Scientist: The target is an Lrp/AsnC family transcriptional regulator from Bacteroidota.

Target sequence: MILGALDQTDIDILNILQSDAAMAGKDIAKLVNKSTASVHERIRRLRTEGYIDKIVAIVNKGKVHKRIMAFSQVLLHDHTDITLLNFQQAVVKYPEVLECHQMAGNYDFLLKIVTTDIDTYHKFYLEKLSKLPNIVTVQSLFVLSEAKNETSIHLQL

Starting minibinder sequence: GGYEIDPAYERLMAKLDPENQEILRKIVAFQEDLLDRNPETQDSIVFYVLFEGEIFRIKLTRLKQ

This is the structural model for those sequences.
Amino acid sequence: MILGALDQTDIDILNILQSDAAMAGKDIAKLVNKSTASVHERIRRLRTEGYIDKIVAIVNKGKVHKRIMAFSQVLLHDHTDITLLNFQQAVVKYPEVLECHQMAGNYDFLLKIVTTDIDTYHKFYLEKLSKLPNIVTVQSLFVLSEAKNETSIHLQL
Amino acid sequence: GGYEIDPAYERLMAKLDPENQEILRKIVAFQEDLLDRNPETQDSIVFYVLFEGEIFRIKLTRLKQ
Repeated sequence: MILGALDQTDIDILNILQSDAAMAGKDIAKLVNKSTASVHERIRRLRTEGYIDKIVAIVNKGKVHKRIMAFSQVLLHDHTDITLLNFQQAVVKYPEVLECHQMAGNYDFLLKIVTTDIDTYHKFYLEKLSKLPNIVTVQSLFVLSEAKNETSIHLQL
Repeated sequence: GGYEIDPAYERLMAKLDPENQEILRKIVAFQEDLLDRNPETQDSIVFYVLFEGEIFRIKLTRLKQ
């Protein structure tokens, strides 16, 4: 019952909530052709069973002056489990680092970094990132335009 | 001194509005500072700029004297 227990109505609710988590239950009920009570119970179950991980607001980066986004590819001088773990644990503590991914290939990690401006990025790089041990190379990819940044995972049965 | 910059820089600059042109100038100034901090071990630095579905690889090289 817990695993694989999603029906089409649950899927429709998850797709709706990924687009607008603030939508009133009565409006969701109309879209999925169920009672408001049924929708509220399904949402409660989707949350308690962990299908809905968390609900957060997405901030408009331009309006809060977080205008610089960079992806940094990081190579460490050795690939022992402890060296990789230590780097990851340190870098995820920086609020400028929004994502940290361990990579397969020529680099060990891919970081998503967002700052107010280039001067702030420069300061973060010099005072925080570059001071971490074992770094061989940081390859920076600066983003000047963003065509799409979606959190939604379209679901189908 | 001075620096030599990849021709891709001018091609990218031509595509940018004035605000993004200023951002790109500041990115270059940051890269120049990184080169200045490592004058004995690093003569050039490569960075990338992603704009409207294109990737611009830009190499910045320190000119000798």

All structures and outcomes here are unverified predictions, computed rather than measured.

The first trial makes two binder substitutions, I23K and F47Y. Helical Ile23 packs against the target's Ile68 and Ile118, and Phe47, on a strand, against its Phe142. What would happen to binding?

Colleague: It would probably weaken greatly, and no reliable complex emerges. Placing a charge among hydrophobic side chains is a plausible cause, though the tyrosine may contribute.

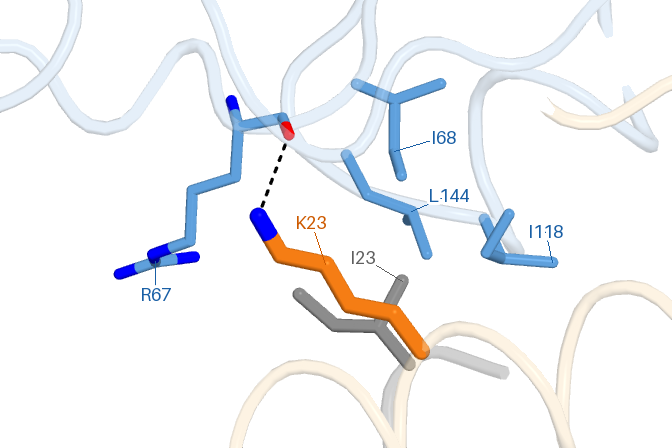
I23K near the target's Arg67, Ile68, Ile118 and Leu144, with the old side chain gray, the new one orange and target residues blue. Throughout, dashed lines are the polar contacts of just the one model drawn; the text counts only contacts that most of the models share.

Scientist: Further along that helix, Leu34 rests on the target's Tyr125. Would L34F strengthen the grip?

Colleague: No, predicted binding falls sharply, with no dependable pose. The rigid ring may be too bulky for the space leucine fills.

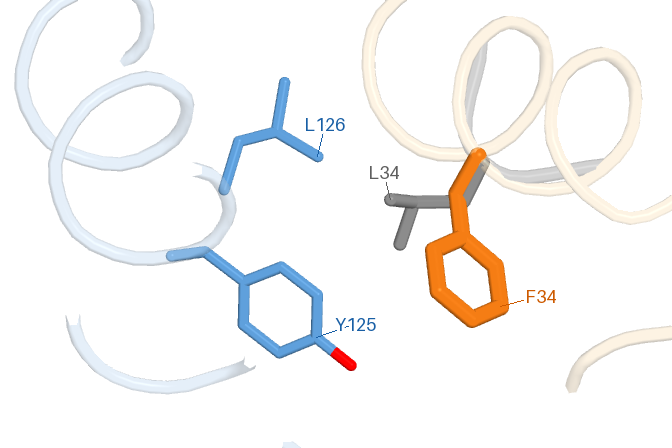
L34F beside the target's Tyr125 and Leu126.

Scientist: Also on that helix, Asn20 grazes the target's Leu144, while Asp33 touches and hydrogen-bonds to its His122. True or false: N20Q with D33N changes binding very little.

Colleague: False; modelled binding deteriorates. Both new residues keep the old contacts, so those don't explain it. Losing the charge beside His122 might matter, but neither substitution is tested alone.

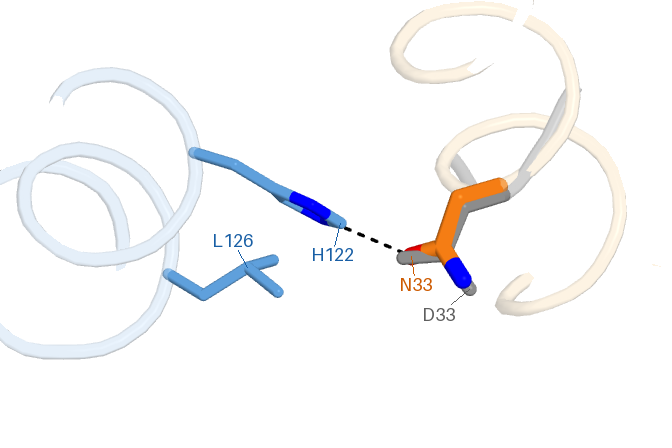
D33N near the target's His122 and Leu126.

Scientist: Suppose A14R and S44E are introduced. Neither Ala14, in the first helix, nor Ser44, on the strand, steadily touches the target.

Colleague: Probably little change at all. The new side chains also make no lasting contact, which may be why their charges are tolerated.

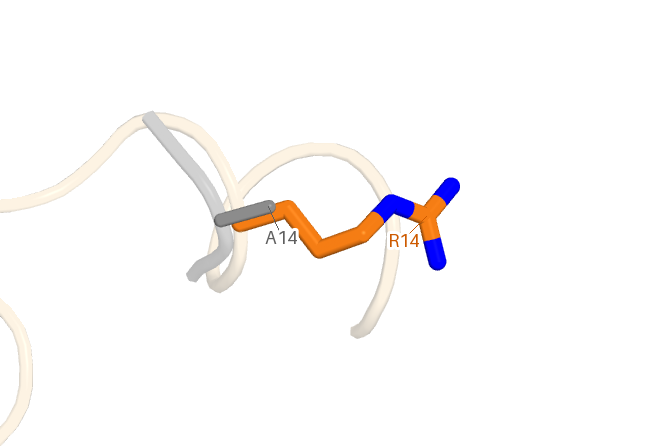
A14R, with no target residue close enough to draw.

Scientist: Helical Phe30 sits against the target's Tyr121, His122, Tyr125 and Phe142, which the binder's Phe47 also touches. Would F30M with F47M strengthen the grip?

Colleague: Yes, predicted binding improves, and this becomes the parent sequence. Met30 gives up Tyr125 and reaches the target's Ile118, while Met47 stays on Phe142. Flexible hydrophobic chains may fit here better than rings, though the credit belongs to the pair.

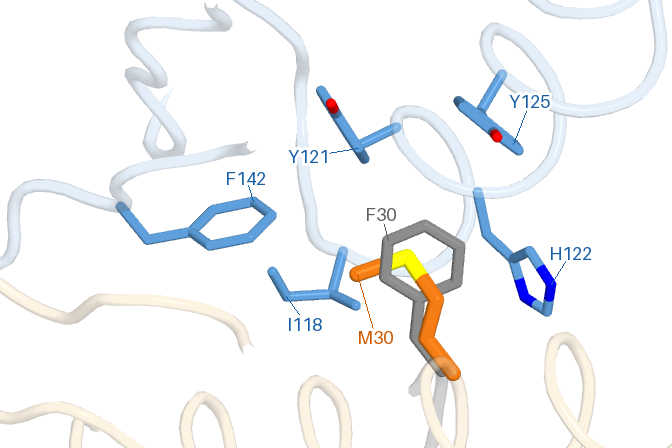
F30M among the target's Ile118, Tyr121, His122, Tyr125 and Phe142.

Scientist: Helical Glu19 forms a salt bridge with the target's Arg67, and Phe51, on the strand, lies against its Leu144 and Ser145. True or false: E19Q with F51K makes little difference.

Colleague: False; expected binding drops steeply, leaving no credible pose. Glutamine cannot pair charges with arginine, and lysine is a poor stand-in for an aromatic ring. Either could be responsible.

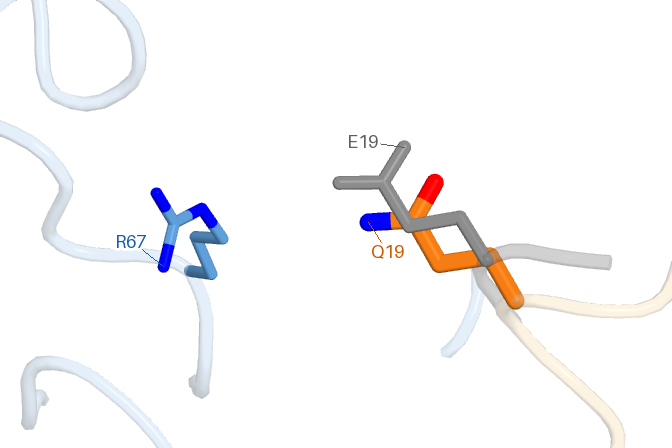
E19Q beside the target's Arg67.

Scientist: Suppose we introduce R37M and L50I. Helical Arg37 leans on the target's Leu126. Leu50, on the strand, touches the target's Val143 and makes backbone hydrogen bonds with its Phe142 and Leu144.

Colleague: Binding would likely be much weaker, and the binder's placement becomes uncertain. Isoleucine branches next to the backbone and might crowd the paired strands, but losing the arginine could matter as much.

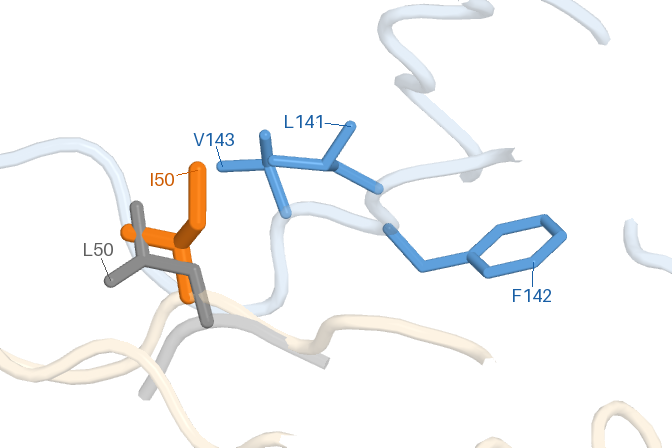
L50I near the target's Leu141, Phe142 and Val143.

Scientist: Asn20 only brushes the target's Leu144. Would N20D strengthen the grip?

Colleague: No, the predicted grip is far weaker, with no convincing complex. So slight a contact doesn't explain that. Perhaps a charge is costly in this partly hydrophobic setting.

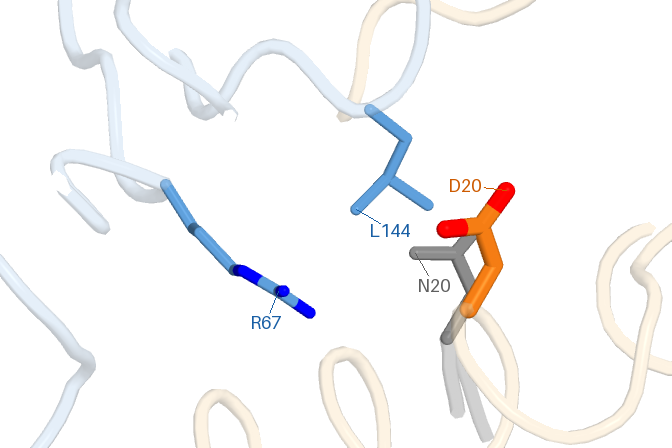
N20D near the target's Arg67 and Leu144.

Scientist: Return to Glu19 and its salt bridge with the target's Arg67. True or false: E19W changes binding very little.

Colleague: False; computed binding weakens. Tryptophan packs against Arg67, and the binder's Leu34 gains contact with the target's His122, but this apparently cannot replace the charge pairing.

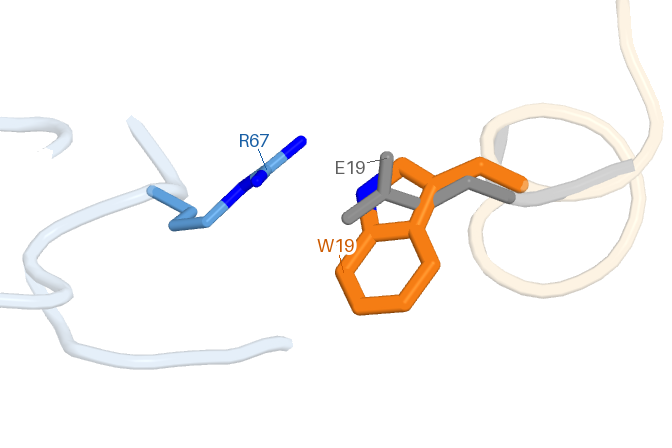
E19W beside the target's Arg67.

Scientist: Met30 nestles against the target's Ile118, Tyr121, His122 and Phe142. What would M30K do?

Colleague: It would probably weaken binding greatly. Lys30 forms a salt bridge with the target's Asp119 but leaves Tyr121 and Phe142. The binder's Lys26 loses its own bridge to Asp119, and Ile23 loses its packing. Despite gains at the binder's Leu34 and Val46, the charge seems to disrupt the hydrophobic center.

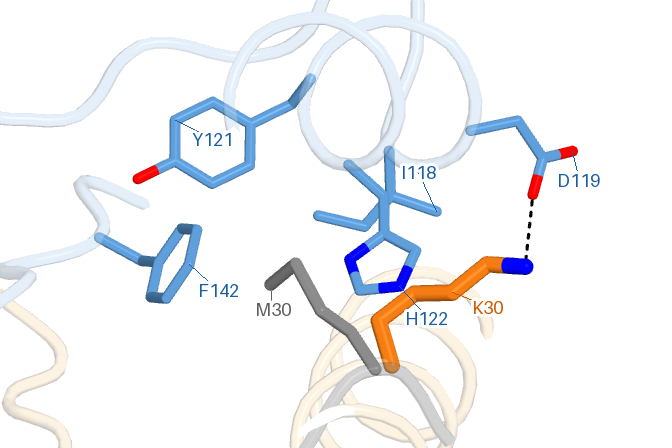
M30K among the target's Ile118, Asp119, Tyr121, His122 and Phe142.

Scientist: Ile23 contacts the target's Ile68 and Ile118, while Glu52, in a loop, hydrogen-bonds through its backbone to the target's Ser145. Would I23D with E52Y strengthen the grip?

Colleague: No, predicted binding is much poorer, without a trustworthy pose. Both charges tried at position 23 accompany large losses, suggesting it needs a hydrophobic residue, although each comes with a second substitution.

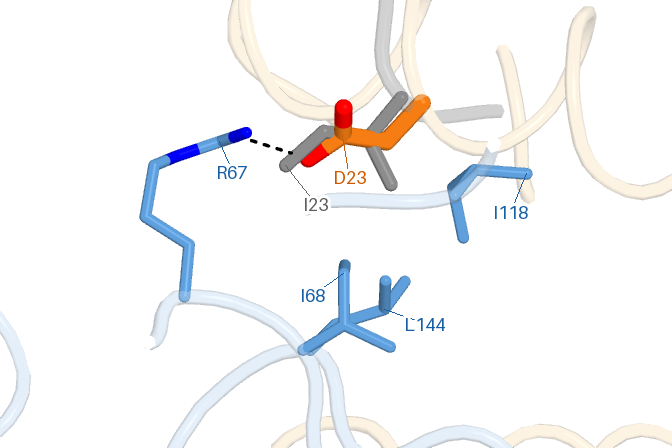
I23D near the target's Arg67, Ile68, Ile118 and Leu144.

Scientist: Leu50 pairs its backbone with the target's Phe142 and Leu144 and touches its Val143. True or false: L50E changes binding very little.

Colleague: False; modelled binding improves, making this the parent sequence. Glu50 keeps those contacts and adds hydrogen bonds to the target's Ser145 and the backbone of Leu144 and Ser145. The binder's Phe51 loses its packing there, but the polar bonds, which a leucine side chain cannot make, seem to outweigh that.

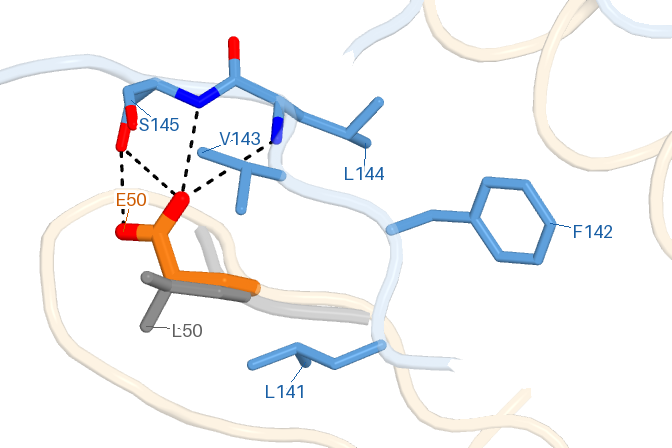
L50E along the target's strand and loop from Leu141 to Ser145.

Scientist: Helical Lys26 lies against the target's Ile118 and forms a salt bridge with its Asp119. Suppose K26E is introduced.

Colleague: Binding would likely fall a long way. Glu26 still touches Ile118, and the binder's Leu34 and Phe51 gain contacts, but the bridge is gone. Attraction to Asp119 presumably turns into repulsion.

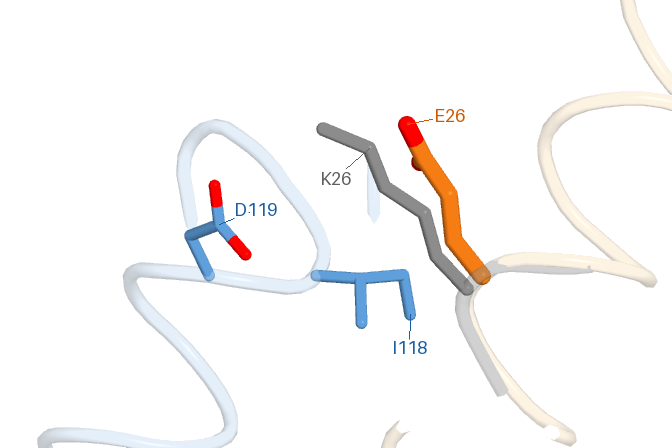
K26E beside the target's Ile118 and Asp119.

Scientist: On the strand, Val46 scarcely meets the target's Gln139. Would V46I strengthen the grip?

Colleague: No, predicted binding stays roughly where it is. Isoleucine makes the same glancing contact, so its extra carbon seems to add little.

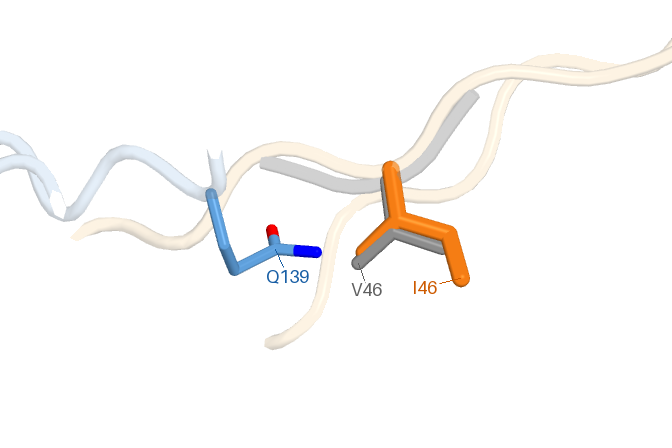
V46I near the target's Gln139.

Scientist: Take Met30 again, against the target's Ile118, Tyr121, His122 and Phe142. True or false: M30P makes little difference.

Colleague: False; expected binding deteriorates severely, and no reliable pose remains. Proline lacks the backbone hydrogen a helix needs, so it probably distorts the helix as well as removing methionine's reach.

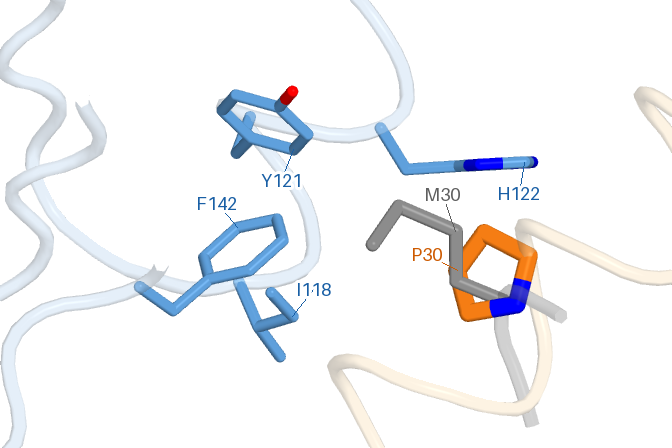
M30P among the target's Ile118, Tyr121, His122 and Phe142.

Scientist: Suppose M30L comes with E50V. Met30 fills that same patch, and Glu50 hydrogen-bonds to the target's Phe142, Leu144 and Ser145.

Colleague: Binding would probably be far weaker, with no clear docking position. Valine cannot make glutamate's side-chain hydrogen bonds and, like isoleucine earlier, branches near the backbone. Leucine might also fit poorly at position 30; the effects cannot be separated.

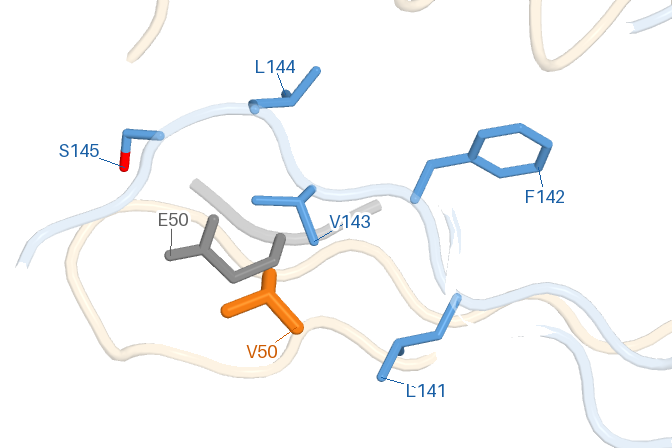
E50V along the target's strand and loop from Leu141 to Ser145.

Scientist: Helical Ile27 packs against the target's Ile118 and Phe142. Would I27L strengthen the grip?

Colleague: No, the computed grip weakens greatly. Leucine touches the same residues, but the binder's Glu50 loses a hydrogen bond to the backbone of the target's Leu144. The different branching may shift the fit, though the contacts hardly explain so large a loss.

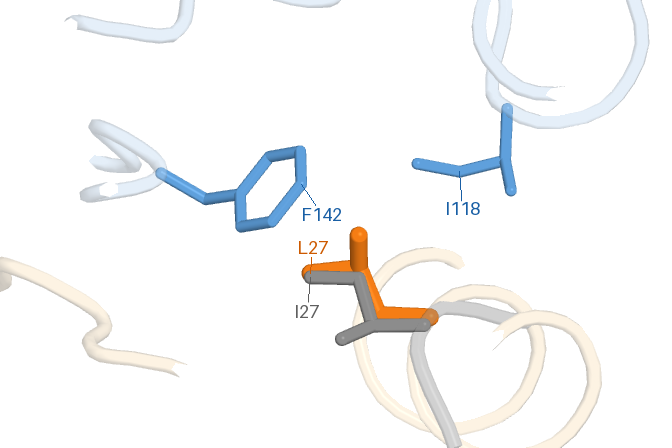
I27L beside the target's Ile118 and Phe142.

Scientist: Met47 rests on the target's Phe142. True or false: M47H changes binding very little.

Colleague: True, as predicted, and the parent sequence keeps methionine. Histidine still meets Phe142, and the binder's Leu34 picks up the target's His122. Position 47 seems to accept either a flexible chain or a small ring.

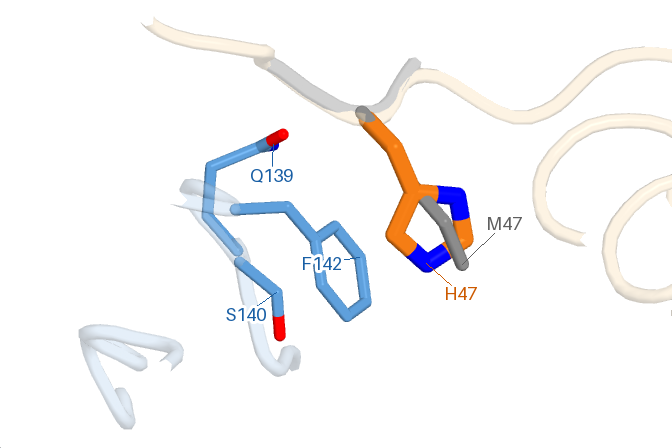
M47H near the target's Gln139, Ser140 and Phe142.

Scientist: Suppose we combine E19I and M47E, where Glu19 pairs with the target's Arg67 and Met47 touches its Phe142.

Colleague: Binding would likely weaken drastically, with no dependable complex. Removing the salt bridge and placing a negative charge against an aromatic ring could each contribute.

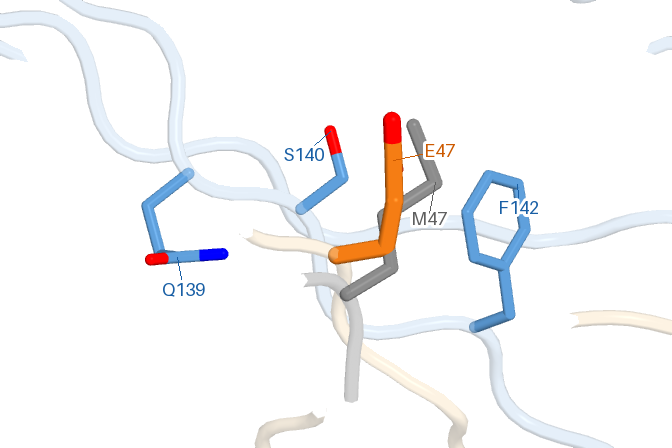
M47E near the target's Gln139, Ser140 and Phe142, with the variant laid onto the parent sequence's pose.

Scientist: Which design comes out best overall?

Colleague: The one carrying F30M, F47M and L50E. It is predicted to bind far better than the starting design, with a confidently modelled interface.

Its sequence: GGYEIDPAYERLMAKLDPENQEILRKIVAMQEDLLDRNPETQDSIVMYVEFEGEIFRIKLTRLKQ

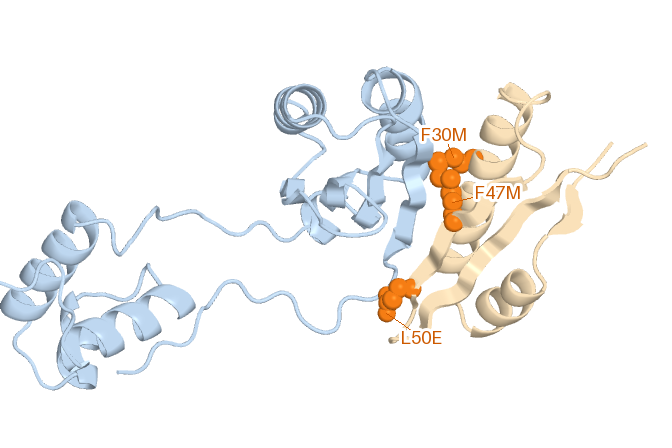
The whole final complex, with the target pale blue, the binder pale orange and side chains that differ from the start as orange spheres.

Scientist: What does this target want from a binder?

Colleague: The predictions favor a helix covering the hydrophobic patch around the target's Ile118 and Phe142, beside a strand that pairs with the target's own through the backbones of binder residues 48 and 50.

On the helix, they favor isoleucine at 23 and 27, methionine at 30 and leucine at 34. Shape appears to matter as much as hydrophobicity. Around these, Glu19 and Lys26 complement the target's Arg67 and Asp119, and every trial removing either charge pair fares worse. Asp33, against the target's His122, may also be worth keeping. On the strand, methionine or histidine suits position 47, and glutamate at 50 adds hydrogen bonds around the target's Ser145. Positions 14, 44 and 46 tolerate the substitutions tried but offer no gain.

The predictions argue against lysine or proline at 30, aspartate at 20, glutamate at 26, leucine at 27 and phenylalanine at 34. Charges at 23 or 47, and valine or isoleucine at 50, also look unfavorable, though that evidence comes only from paired substitutions.